# Antibody Recognition of a FeoA Family Protein: Stepwise Changes at the Interface

## The target and its site

The target is a FeoA family protein from Croceitalea, and the sequence used here may be one domain of it. Proteins of this family are associated with ferrous iron uptake in bacteria. The binder is an antibody Fv, a heavy-chain and a light-chain variable domain, each numbered sequentially from its first residue. None of the antibodies described here has been made or tested; their structures and their binding effects are all computed.

Target sequence: MATVAELKKGQKGIIKEFSDAFLPIKLLELGCLPGNMVELVQVAPLKDPIYINVNGSHISIRRSVAAQIELDIIEDTPVL

Starting design: VH: EVQLVESGGGLVQPGGSLRLSCAASGFNLSHSLSHWVRQATGKGLEWVSGIGGKSLKLYPDSVKGRFTISRENAKNSLYLQMNSLRAGDTAVYYCARDDLSRKGGSGGMDVWGQGTTVTVSS VL: DIQMTQSPSTLSASVGDRVTITCRASQSVDTFLAWYQQKPGKAPKLLIYKASSLQSGVPSRFSGSGSGTEFTLTISSLQPDDFATYYCKQSDDTITFGQGTKVEIK

Modelled complex:
Amino acid sequence: MATVAELKKGQKGIIKEFSDAFLPIKLLELGCLPGNMVELVQVAPLKDPIYINVNGSHISIRRSVAAQIELDIIEDTPVL
Amino acid sequence: EVQLVESGGGLVQPGGSLRLSCAASGFNLSHSLSHWVRQATGKGLEWVSGIGGKSLKLYPDSVKGRFTISRENAKNSLYLQMNSLRAGDTAVYYCARDDLSRKGGSGGMDVWGQGTTVTVSS
Amino acid sequence: DIQMTQSPSTLSASVGDRVTITCRASQSVDTFLAWYQQKPGKAPKLLIYKASSLQSGVPSRFSGSGSGTEFTLTISSLQPDDFATYYCKQSDDTITFGQGTKVEIK
């Protein structure tokens, strides 16, 4: 089962479920819910936090929070 | 016509239990963030629980372990099981929908019920 | 827990006055802040979400501003319907309401 923590830059996924009962309320309010899309936009220079686009909102989260968000990765791989 | 209606309030002795219900109409609870918020007479608002997604249930420390939020999707209904009740739990209890509008997200309880009163007294 | 402190606790004003209510957070809540209006015996009503966004159906005389730890609700010209209690609410990790500001007739 992939999580938001496994996304590569520019990669997208559809949220399926949460693996931990704790998630900051602000993520839910931004639309971090099953069925919504999330994209990895950027990774900070030290590899944490990560910057995501969830349902049209940009927010930075720690990888530990990202690992709680289970998703189906969209197989739209960028061409080099 | 989006609506929330609470029920199940009443008089209960300290240490007792009570189950509140909230019936939703005009939208699906299963695809929203829903809350219970209480207000003691003459006092401010206090968040006591939230539910989002399939299994995500959230509580402040003041009720954690005593209160349990749940949702029954087939009945489009939200519940609050309150155990080990104390005088300080006396309040009007509201259920509320947290609006998840598009375009950069949103964070606001846009639909509220009219409340159900819980009185914890000897 | 993030504590939300409103000031003033009570405010006396006349119709037509510009009314300002302040909400301060004990730590940054970014823009995850909303304002609610409540009249006696009624459920709260959402006015402002995301610190400054006006809820549908709310009169344009209401506005919100701020980010981080300091937030302001402004009523540009107070109307008779605006005498009520106002609450701010943060929704960062958890949810906390301010203690309320009662706006009364002078």

The target's site runs from a strand (Glu17, Phe18) through a loop (Ser19 to Pro24) into a helix that includes Ile25, Lys26, Leu28, Glu29 and Leu30. Much of it is greasy, with charges at Lys26 and Glu29.

In the starting model, heavy-chain Leu56 in CDR-H2 sits among target Phe18, Ala21, Phe22, Leu23 and Leu28. Its neighbour Leu58 covers Ile25, and Ser55 hydrogen-bonds to Glu17. Heavy-chain Leu33 (CDR-H1) rests on Leu28, and Leu100 (CDR-H3) on Glu29 and Leu33. On the light chain, Phe32 (CDR-L1) lies against Lys26 and Leu30, while CDR-L3 pairs with the start of the helix: Lys89 forms a salt bridge with Glu29, and Asp92 forms one with Lys26.

Each step below applies one or more swaps to the best design so far, called the baseline.

## Heavy-chain Ser106Asp with light-chain Asp92Ser

The first step changes both chains. Heavy-chain Ser106, in CDR-H3, shares a backbone hydrogen bond with target Glu29. Light-chain Asp92 pairs with Lys26 through its charge and bonds to Ile25 and Lys26 through its backbone. Predicted binding is greatly reduced, and the baseline stays as it was. The model no longer settles on a reliable arrangement, so the new contacts cannot be read. Charge offers a plausible reason: one swap brings a negative group towards Glu29, and the other removes the partner of Lys26. The two effects cannot be separated.

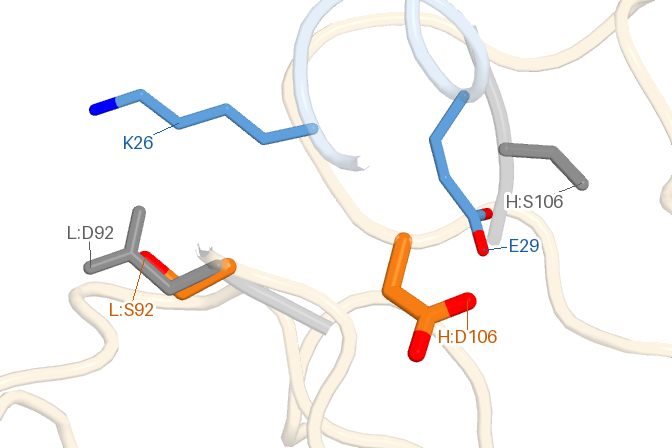
Close-up of light-chain Asp92Ser and heavy-chain Ser106Asp near target Lys26 and Glu29, with the old side chains in gray, the new ones in orange and the target's residues in blue. In every panel, a dashed line is a polar contact in that particular model; only those that persist from model to model count as bonds in the text.

## Heavy-chain Gly108Arg

Gly108 lies late in CDR-H3 and has no steady contact with the target. The swap to arginine comes out behind in the prediction and is not kept. Arg108 only grazes Glu29, while the salt bridge from light-chain Lys89 to that same glutamate disappears, as does the packing of heavy-chain Leu56 on Ala21 and Phe22. A large charged side chain probably disturbs its surroundings here without earning a firm contact of its own.

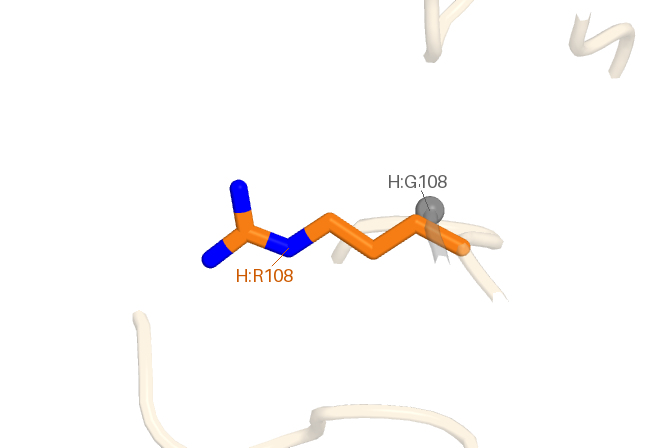
Close-up of heavy-chain Gly108Arg, where no target residue is close enough to be drawn.

## Heavy-chain Ser55Arg and Leu58Tyr with light-chain Asp92Glu

Three swaps arrive together. Heavy-chain Ser55 hydrogen-bonds to Glu17, Leu58 packs on Ile25, and light-chain Asp92 holds Lys26 as described above. The predicted effect is positive, and this triple variant becomes the new baseline. Arg55 now forms a salt bridge with Asp20. Tyr58 spreads over Phe22, Leu23, Ile25 and Leu28, and its side chain hydrogen-bonds to the backbone of Leu23. Glu92 keeps the salt bridge to Lys26 but loses the backbone bond to Ile25. Leu56 also gives up Ala21 and Phe22. The broader contact of the tyrosine is a likely contributor, but this step alone cannot divide the credit.

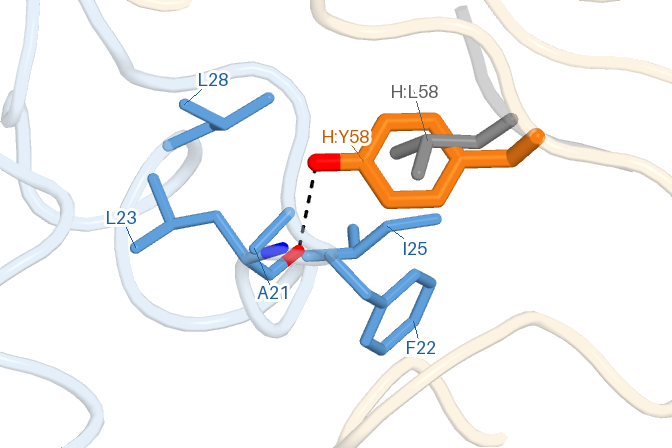
Close-up of heavy-chain Leu58Tyr with target Ala21, Phe22, Leu23, Ile25 and Leu28.

## Heavy-chain Leu33Tyr and Arg55His with light-chain Phe32Gly

This step touches three contact residues: heavy-chain Leu33 on Leu28, heavy-chain Arg55 in its salt bridge with Asp20, and light-chain Phe32 against Lys26 and Leu30. The variant ranks far lower in the prediction, so the baseline is unchanged. Again the modelled complex is too uncertain for its contacts to be trusted. Glycine has no side chain to replace the phenylalanine ring, which may be part of the loss, though the other two swaps could matter as much.

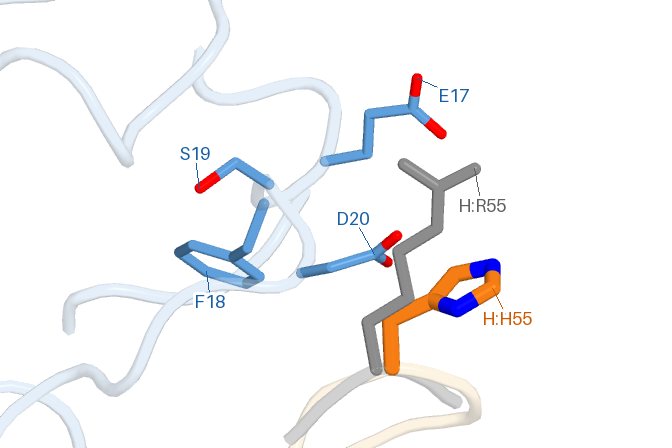
Close-up of heavy-chain Arg55His, with the variant laid onto the earlier design's pose, near target Glu17, Phe18, Ser19 and Asp20.

## Heavy-chain Tyr58Phe, Leu100Val and Gly107Val

Tyr58 makes the contacts gained two steps earlier, Leu100 packs on Leu28, Glu29 and Leu33, and Gly107 merely brushes Glu29. With all three changed, predicted binding is reduced, and the swaps are dropped. Phe58 keeps Ile25 and Leu28 but loses Phe22, Leu23 and the hydrogen bond to the Leu23 backbone. Val100 no longer reaches Leu28, and Val107 has no steady contact. The missing hydroxyl of tyrosine and the shorter valine at position 100 are both plausible causes.

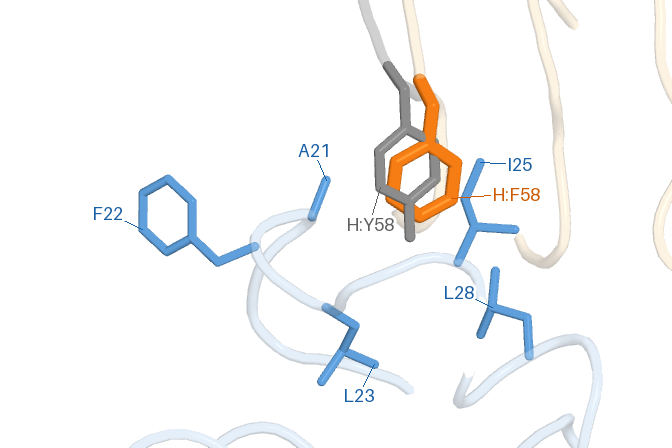
Close-up of heavy-chain Tyr58Phe with target Ala21, Phe22, Leu23, Ile25 and Leu28.

## Heavy-chain Gly105Asp and Gly107Ser with light-chain Phe32Leu

The two CDR-H3 glycines make only light contact, Gly105 with Glu29, Leu30 and Ser57, and Gly107 with Glu29. Light-chain Phe32 packs on Lys26 and Leu30. The combination falls far behind in the prediction and is set aside. Leu32 keeps Lys26 but loses Leu30, Asp105 finds no steady contact, and light-chain Ser91 and Glu92 lose their backbone bonds to Lys26. Leucine is greasy but smaller than phenylalanine and not aromatic, which may explain part of the loss; a new negative charge near Glu29 may explain another.

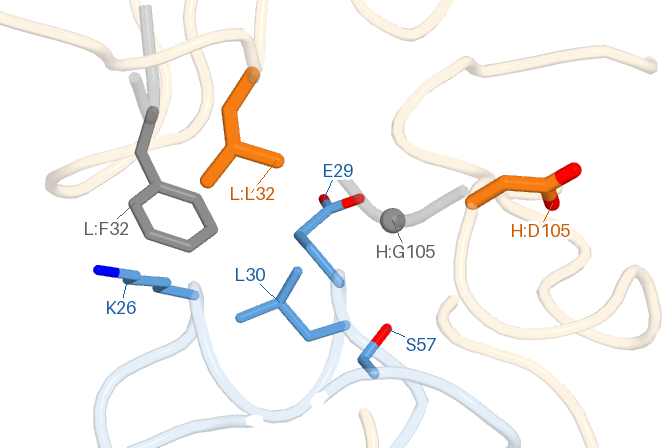
Close-up of light-chain Phe32Leu and heavy-chain Gly105Asp with target Lys26, Glu29, Leu30 and Ser57.

## Heavy-chain Leu33Phe

Here heavy-chain Leu33, which packs on Leu28, is changed alone. The predicted effect is negative, and leucine stays in the baseline. Yet Phe33 touches more of the target than leucine did, reaching Ile25 and Glu29 as well as Leu28. Meanwhile light-chain Ser91 and Glu92 lose their backbone bonds to Lys26, and Asp93 loses its bond to Ile25. The larger ring probably crowds this spot, at the expense of the light chain's hold.

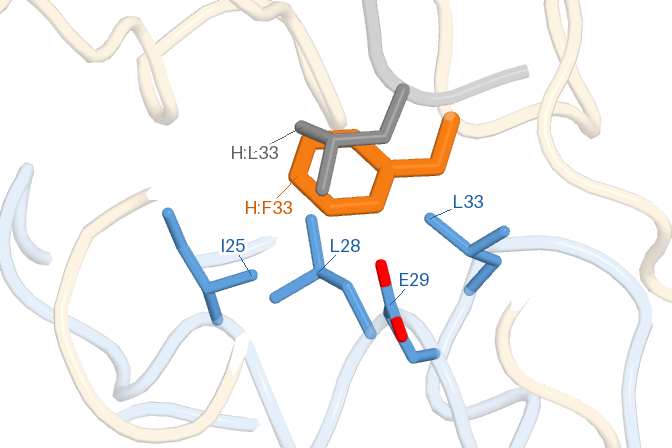
Close-up of heavy-chain Leu33Phe with target Ile25, Leu28, Glu29 and Leu33.

## Heavy-chain Tyr58Leu

This swap returns position 58 to its original leucine while leaving the rest of the baseline intact. Tyr58 covers Phe22, Leu23, Ile25 and Leu28 and bonds to the Leu23 backbone. The variant ranks lower in the prediction, and tyrosine is retained. Leu58 packs only on Phe22 and Ile25, and light-chain Thr94 comes away from Phe22. Arg55 gains a salt bridge with Glu70, which evidently does not make up the difference. Leucine offers grease but no polar group, so it can supply only part of what tyrosine does. The result supports a real share for Tyr58 in the earlier gain.

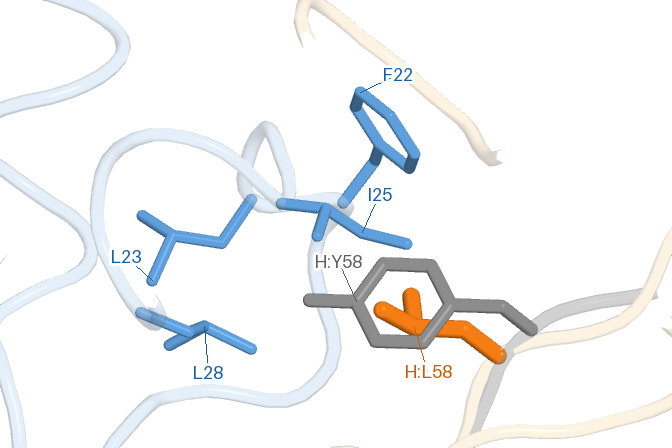
Close-up of heavy-chain Tyr58Leu with target Phe22, Leu23, Ile25 and Leu28.

## Light-chain Phe32Ser

Light-chain Phe32 is now tested by itself, replaced with a small polar residue where the ring packs on Lys26 and Leu30. Predicted binding is greatly reduced, and the swap is rejected. Ser32 only skims Lys26, and the backbone bonds from Ser91, Glu92 and Asp93 to the start of the helix vanish. Serine is probably too small and too polar to fill the place of an aromatic ring.

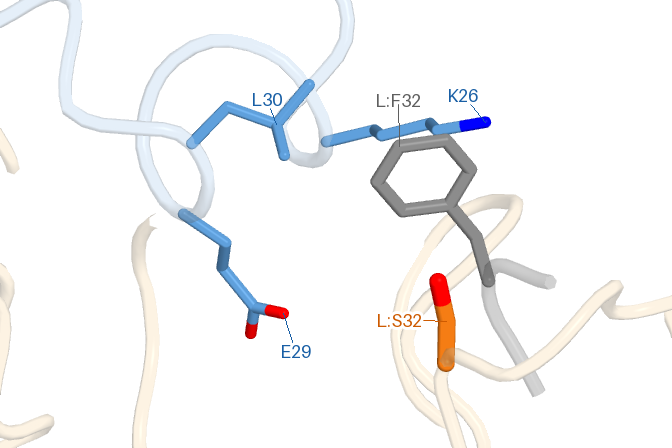
Close-up of light-chain Phe32Ser with target Lys26, Glu29 and Leu30.

## Heavy-chain Gly52Tyr

Gly52, in CDR-H2, just grazes target Leu28. Replacing it with tyrosine comes out ahead in the prediction, and Tyr52 joins the baseline. The new side chain packs on Phe18, Leu28, Leu33 and Pro34, and light-chain Glu92 regains its backbone bond to Ile25. Since this is the only swap, the gain belongs to it: a large aromatic residue likely covers greasy surface that glycine leaves open.

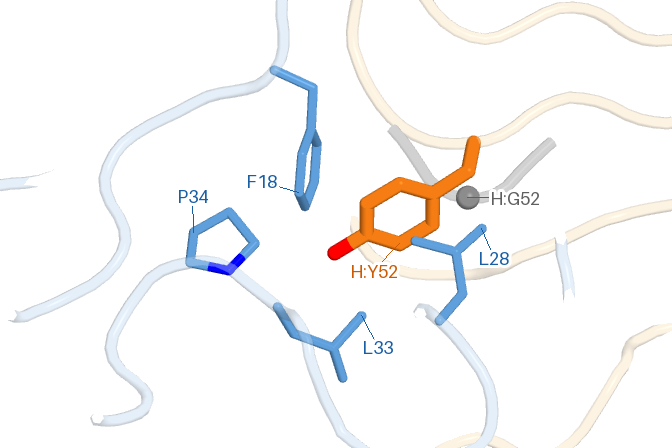
Close-up of heavy-chain Gly52Tyr with target Phe18, Leu28, Leu33 and Pro34.

## Heavy-chain Arg55Tyr and Gly104Leu with light-chain Glu92Ala

In the current baseline, Arg55 packs on Ser19 and Asp20, Gly104 lightly touches Asn55 and Ser57, and light-chain Glu92 holds Lys26 by charge and backbone. The triple swap ranks far lower in the prediction and is not carried forward. Tyr55 keeps only Asp20, and Leu104 packs on Asn55 and Gly56. Ala92 barely meets Pro24 and Lys26, without the salt bridge or the backbone bonds. Loss of the negative charge opposite Lys26 is a reasonable suspect, though not an isolated one.

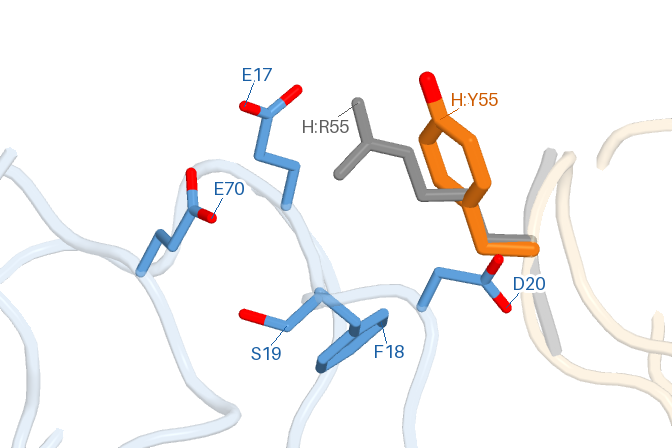
Close-up of heavy-chain Arg55Tyr with target Glu17, Phe18, Ser19, Asp20 and Glu70.

## Heavy-chain Gly107Pro

Gly107 makes only a faint contact with Glu29. With proline in its place, predicted binding is essentially unchanged, and the baseline keeps glycine. Pro107 has no steady contact with the target. There was little here to lose, which probably accounts for the flat result.

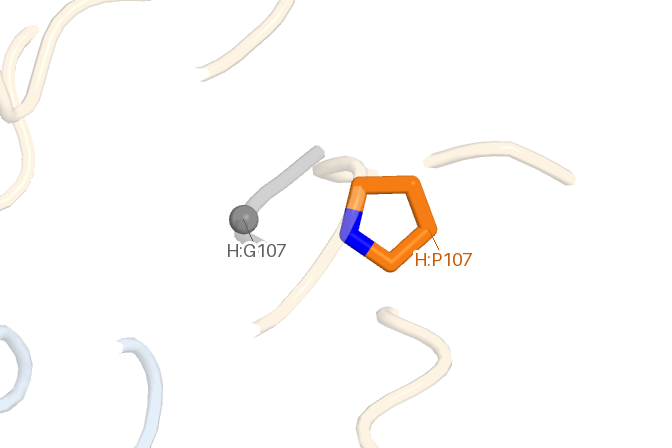
Close-up of heavy-chain Gly107Pro, with the old binder laid onto the new pose and no target residue close enough to be drawn.

## Heavy-chain Lys57Arg with light-chain Leu33Phe

Neither heavy-chain Lys57 (CDR-H2) nor light-chain Leu33 (CDR-L1) has a steady contact with the target. Changed together, they rank higher in the prediction, and both enter the baseline. Arg57 shares a backbone hydrogen bond with Ala21, and neighbouring Leu56 again packs on Ala21 and Phe22. Light-chain Phe33 still has no steady contact. The changes around CDR-H2 may explain the gain, but the bond runs through the backbone rather than the arginine side chain, and the two swaps are never separated.

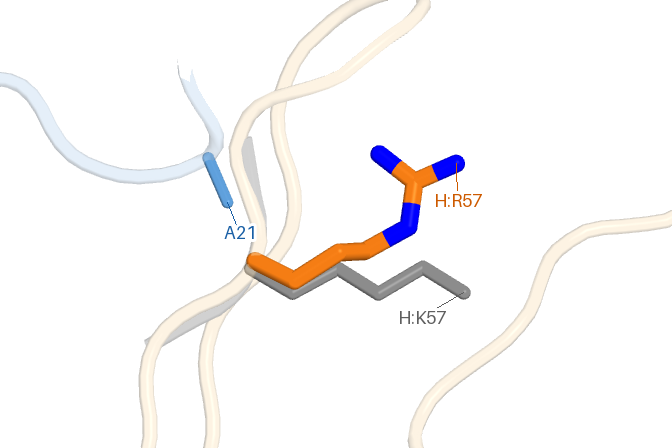
Close-up of heavy-chain Lys57Arg with target Ala21.

## Heavy-chain Tyr58Leu and Ser106Thr with light-chain Glu92Pro

Leucine returns at position 58, this time in company. Tyr58 packs on Phe22, Leu23 and Ile25 and bonds to the Leu23 backbone; Ser106 bonds to Glu29 through both backbone and side chain; Glu92 holds Lys26. The variant falls far behind in the prediction, leaving the baseline in place. Leu58 keeps Phe22 and Ile25, Thr106 scarcely meets Glu29, and Pro92 retains its backbone bonds but not the salt bridge. Uncharged proline cannot pair with Lys26, which may add to the loss already seen with Leu58 alone.

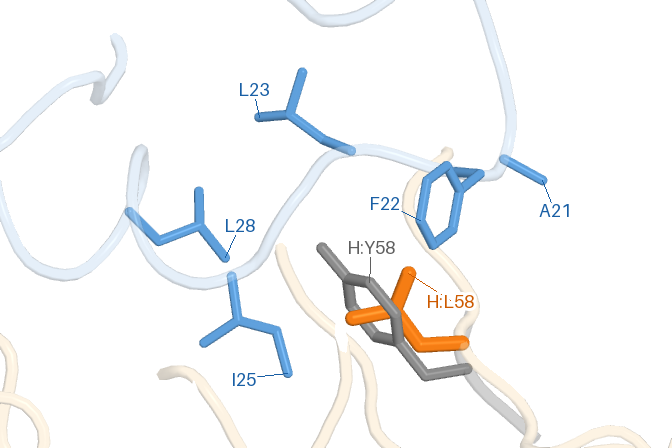
Close-up of heavy-chain Tyr58Leu with target Ala21, Phe22, Leu23, Ile25 and Leu28.

## Heavy-chain Gly105Lys

Gly105 lightly touches Glu29, so lysine places a positive charge in the neighbourhood of a negative one. The predicted effect is close to nil, and glycine remains. Lys105 forms no steady contact, let alone a salt bridge; without one, its charge probably counts for little.

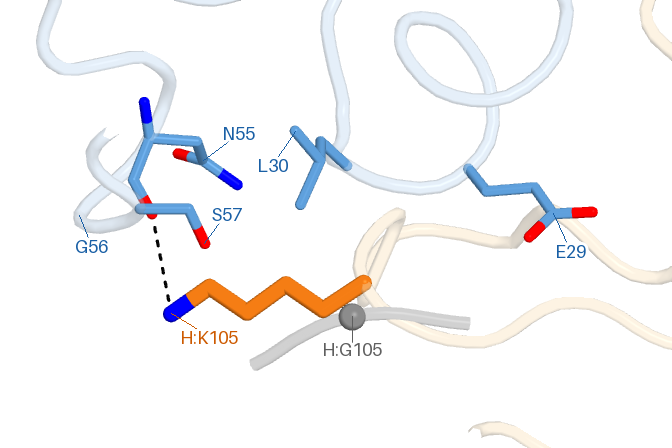
Close-up of heavy-chain Gly105Lys with target Glu29, Leu30, Asn55, Gly56 and Ser57.

## Heavy-chain Tyr58Thr

Position 58 is changed alone once more, from the tyrosine that packs on Phe22, Leu23 and Ile25 and bonds to the Leu23 backbone. Threonine comes out behind in the prediction, and Tyr58 stays. Thr58 packs only on Phe22. Some bonds elsewhere go too, including the one from the Ser106 side chain to the Glu29 backbone. Threonine has a hydroxyl but is much smaller than tyrosine, so it likely leaves greasy surface uncovered.

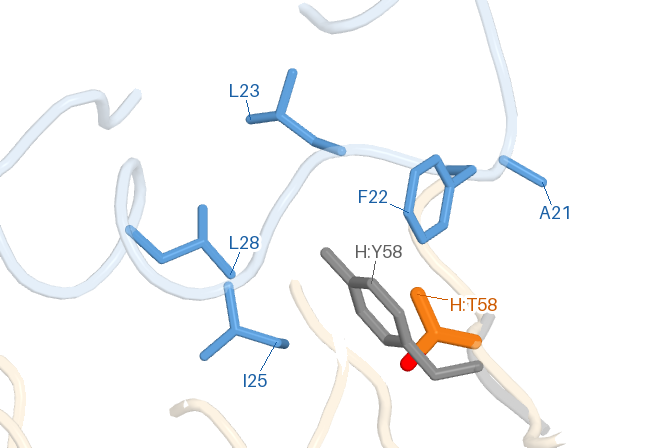
Close-up of heavy-chain Tyr58Thr with target Ala21, Phe22, Leu23, Ile25 and Leu28.

## Heavy-chain Arg55Tyr and Tyr58Gly

Arg55 now packs on Ser19, and its side chain hydrogen-bonds to the backbone of Phe18. Tyr58 makes the same contacts as in the previous step. Swapping both gives a strongly negative predicted effect, and neither is kept. Tyr55 has no steady contact and Gly58 only grazes Leu23. Nearby, Tyr52 loses Phe18, Leu56 loses Leu28, and Arg57 loses its bond to Ala21. Removing the whole side chain at position 58 probably costs much of the packing, with an unknown share due to position 55.

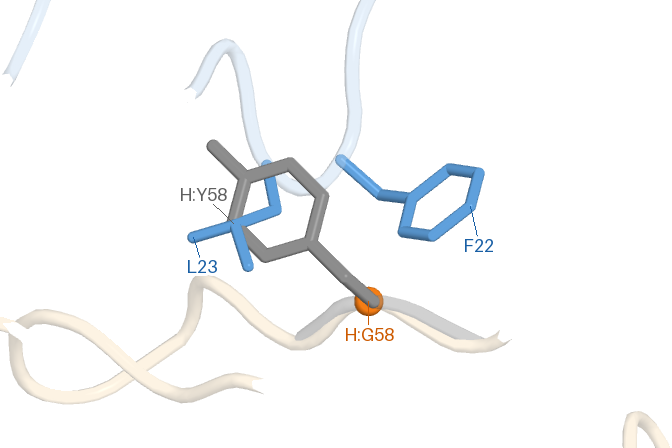
Close-up of heavy-chain Tyr58Gly, with the old binder laid onto the new pose, near target Phe22 and Leu23.

## Heavy-chain Leu33Ile, Tyr52Arg and Tyr58Asn

The last step alters three packing residues: Leu33 on Leu28, Tyr52 on Phe18, Leu28, Leu33 and Pro34, and Tyr58 on Phe22, Leu23 and Ile25. The variant ranks far lower in the prediction, and the baseline stands. Ile33 still packs on Leu28 and adds Glu29. Arg52 bonds to the Leu28 backbone but loses Phe18 and Pro34. Asn58 keeps the bond to the Leu23 backbone, yet packs only on Phe22. Polar replacements for two tyrosines probably suit this greasy surface poorly, even where hydrogen bonds survive.

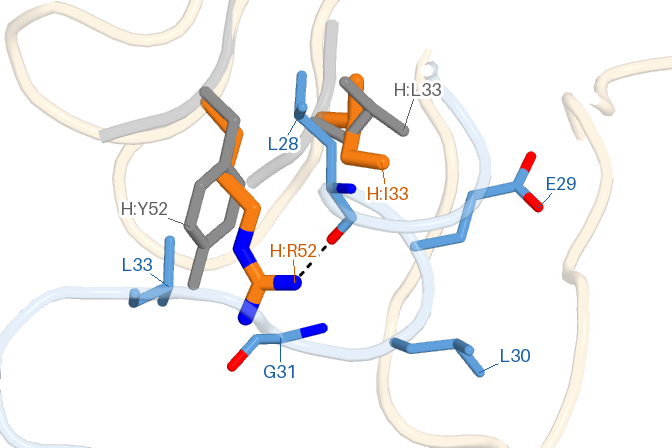
Close-up of heavy-chain Tyr52Arg and Leu33Ile, with the old binder laid onto the new pose, near target Leu28, Glu29, Leu30, Gly31 and Leu33.

## The final design

The overall best is the design that gained heavy-chain Lys57Arg and light-chain Leu33Phe. It also carries heavy-chain Gly52Tyr, Ser55Arg and Leu58Tyr and light-chain Asp92Glu, and it ranks far above the starting design in the prediction.

Final design: VH: EVQLVESGGGLVQPGGSLRLSCAASGFNLSHSLSHWVRQATGKGLEWVSGIYGKRLRYYPDSVKGRFTISRENAKNSLYLQMNSLRAGDTAVYYCARDDLSRKGGSGGMDVWGQGTTVTVSS VL: DIQMTQSPSTLSASVGDRVTITCRASQSVDTFFAWYQQKPGKAPKLLIYKASSLQSGVPSRFSGSGSGTEFTLTISSLQPDDFATYYCKQSEDTITFGQGTKVEIK

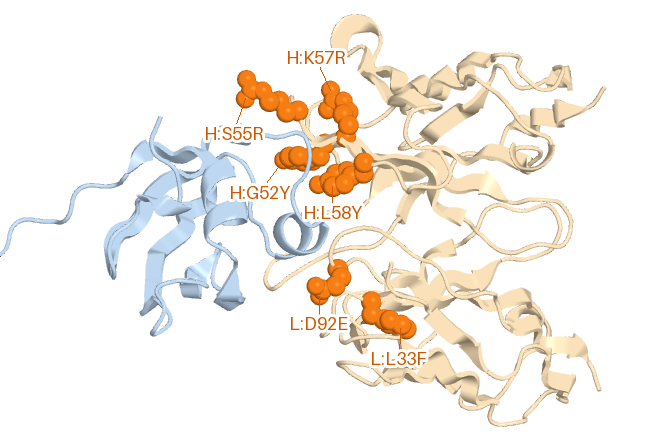
The whole final complex, with the target in pale blue, the binder in pale orange and the side chains that differ from the start as orange spheres.

## What this target wants from a binder

The predictions favor a heavy chain that covers the greasy surface from Phe18 to Pro34 with large aromatic side chains that can also make polar contacts. Position 58 is the best-tested case. Tyrosine outranks leucine and threonine in single swaps, and phenylalanine, glycine and asparagine also fall behind, though in company. Packing and the hydrogen bond to Leu23 both seem to count. At position 52, tyrosine is clearly favored over glycine, while arginine is tested only alongside other swaps.

Heavy-chain position 33 appears to want a leucine that fits: phenylalanine alone is predicted to be worse despite touching more. Leu56 reaches five greasy target residues but is never varied, so its importance is inferred from contacts alone. Arginine at position 55 sits well near Asp20 and Phe18, yet its own contribution is never isolated, nor is that of Arg57.

On the light chain, position 32 calls for a large aromatic residue against Lys26 and Leu30. Serine alone is predicted to be much worse, and leucine and glycine fare badly in combinations. Position 92 seems to want a negative charge facing Lys26: every variant without one falls far behind, though always with other swaps.

In CDR-H3, serine at position 106 is the safer choice beside Glu29, since aspartate and threonine both appear only in poor combinations. Positions 105 and 107 offer little to gain, with lysine and proline respectively leaving the prediction flat, and arginine at 108 is best avoided. More broadly, the predictions advise against small or purely polar residues where the aromatic rings pack, against losing the charge that faces Lys26, and against judging a swap by its own new contacts while those around it are lost.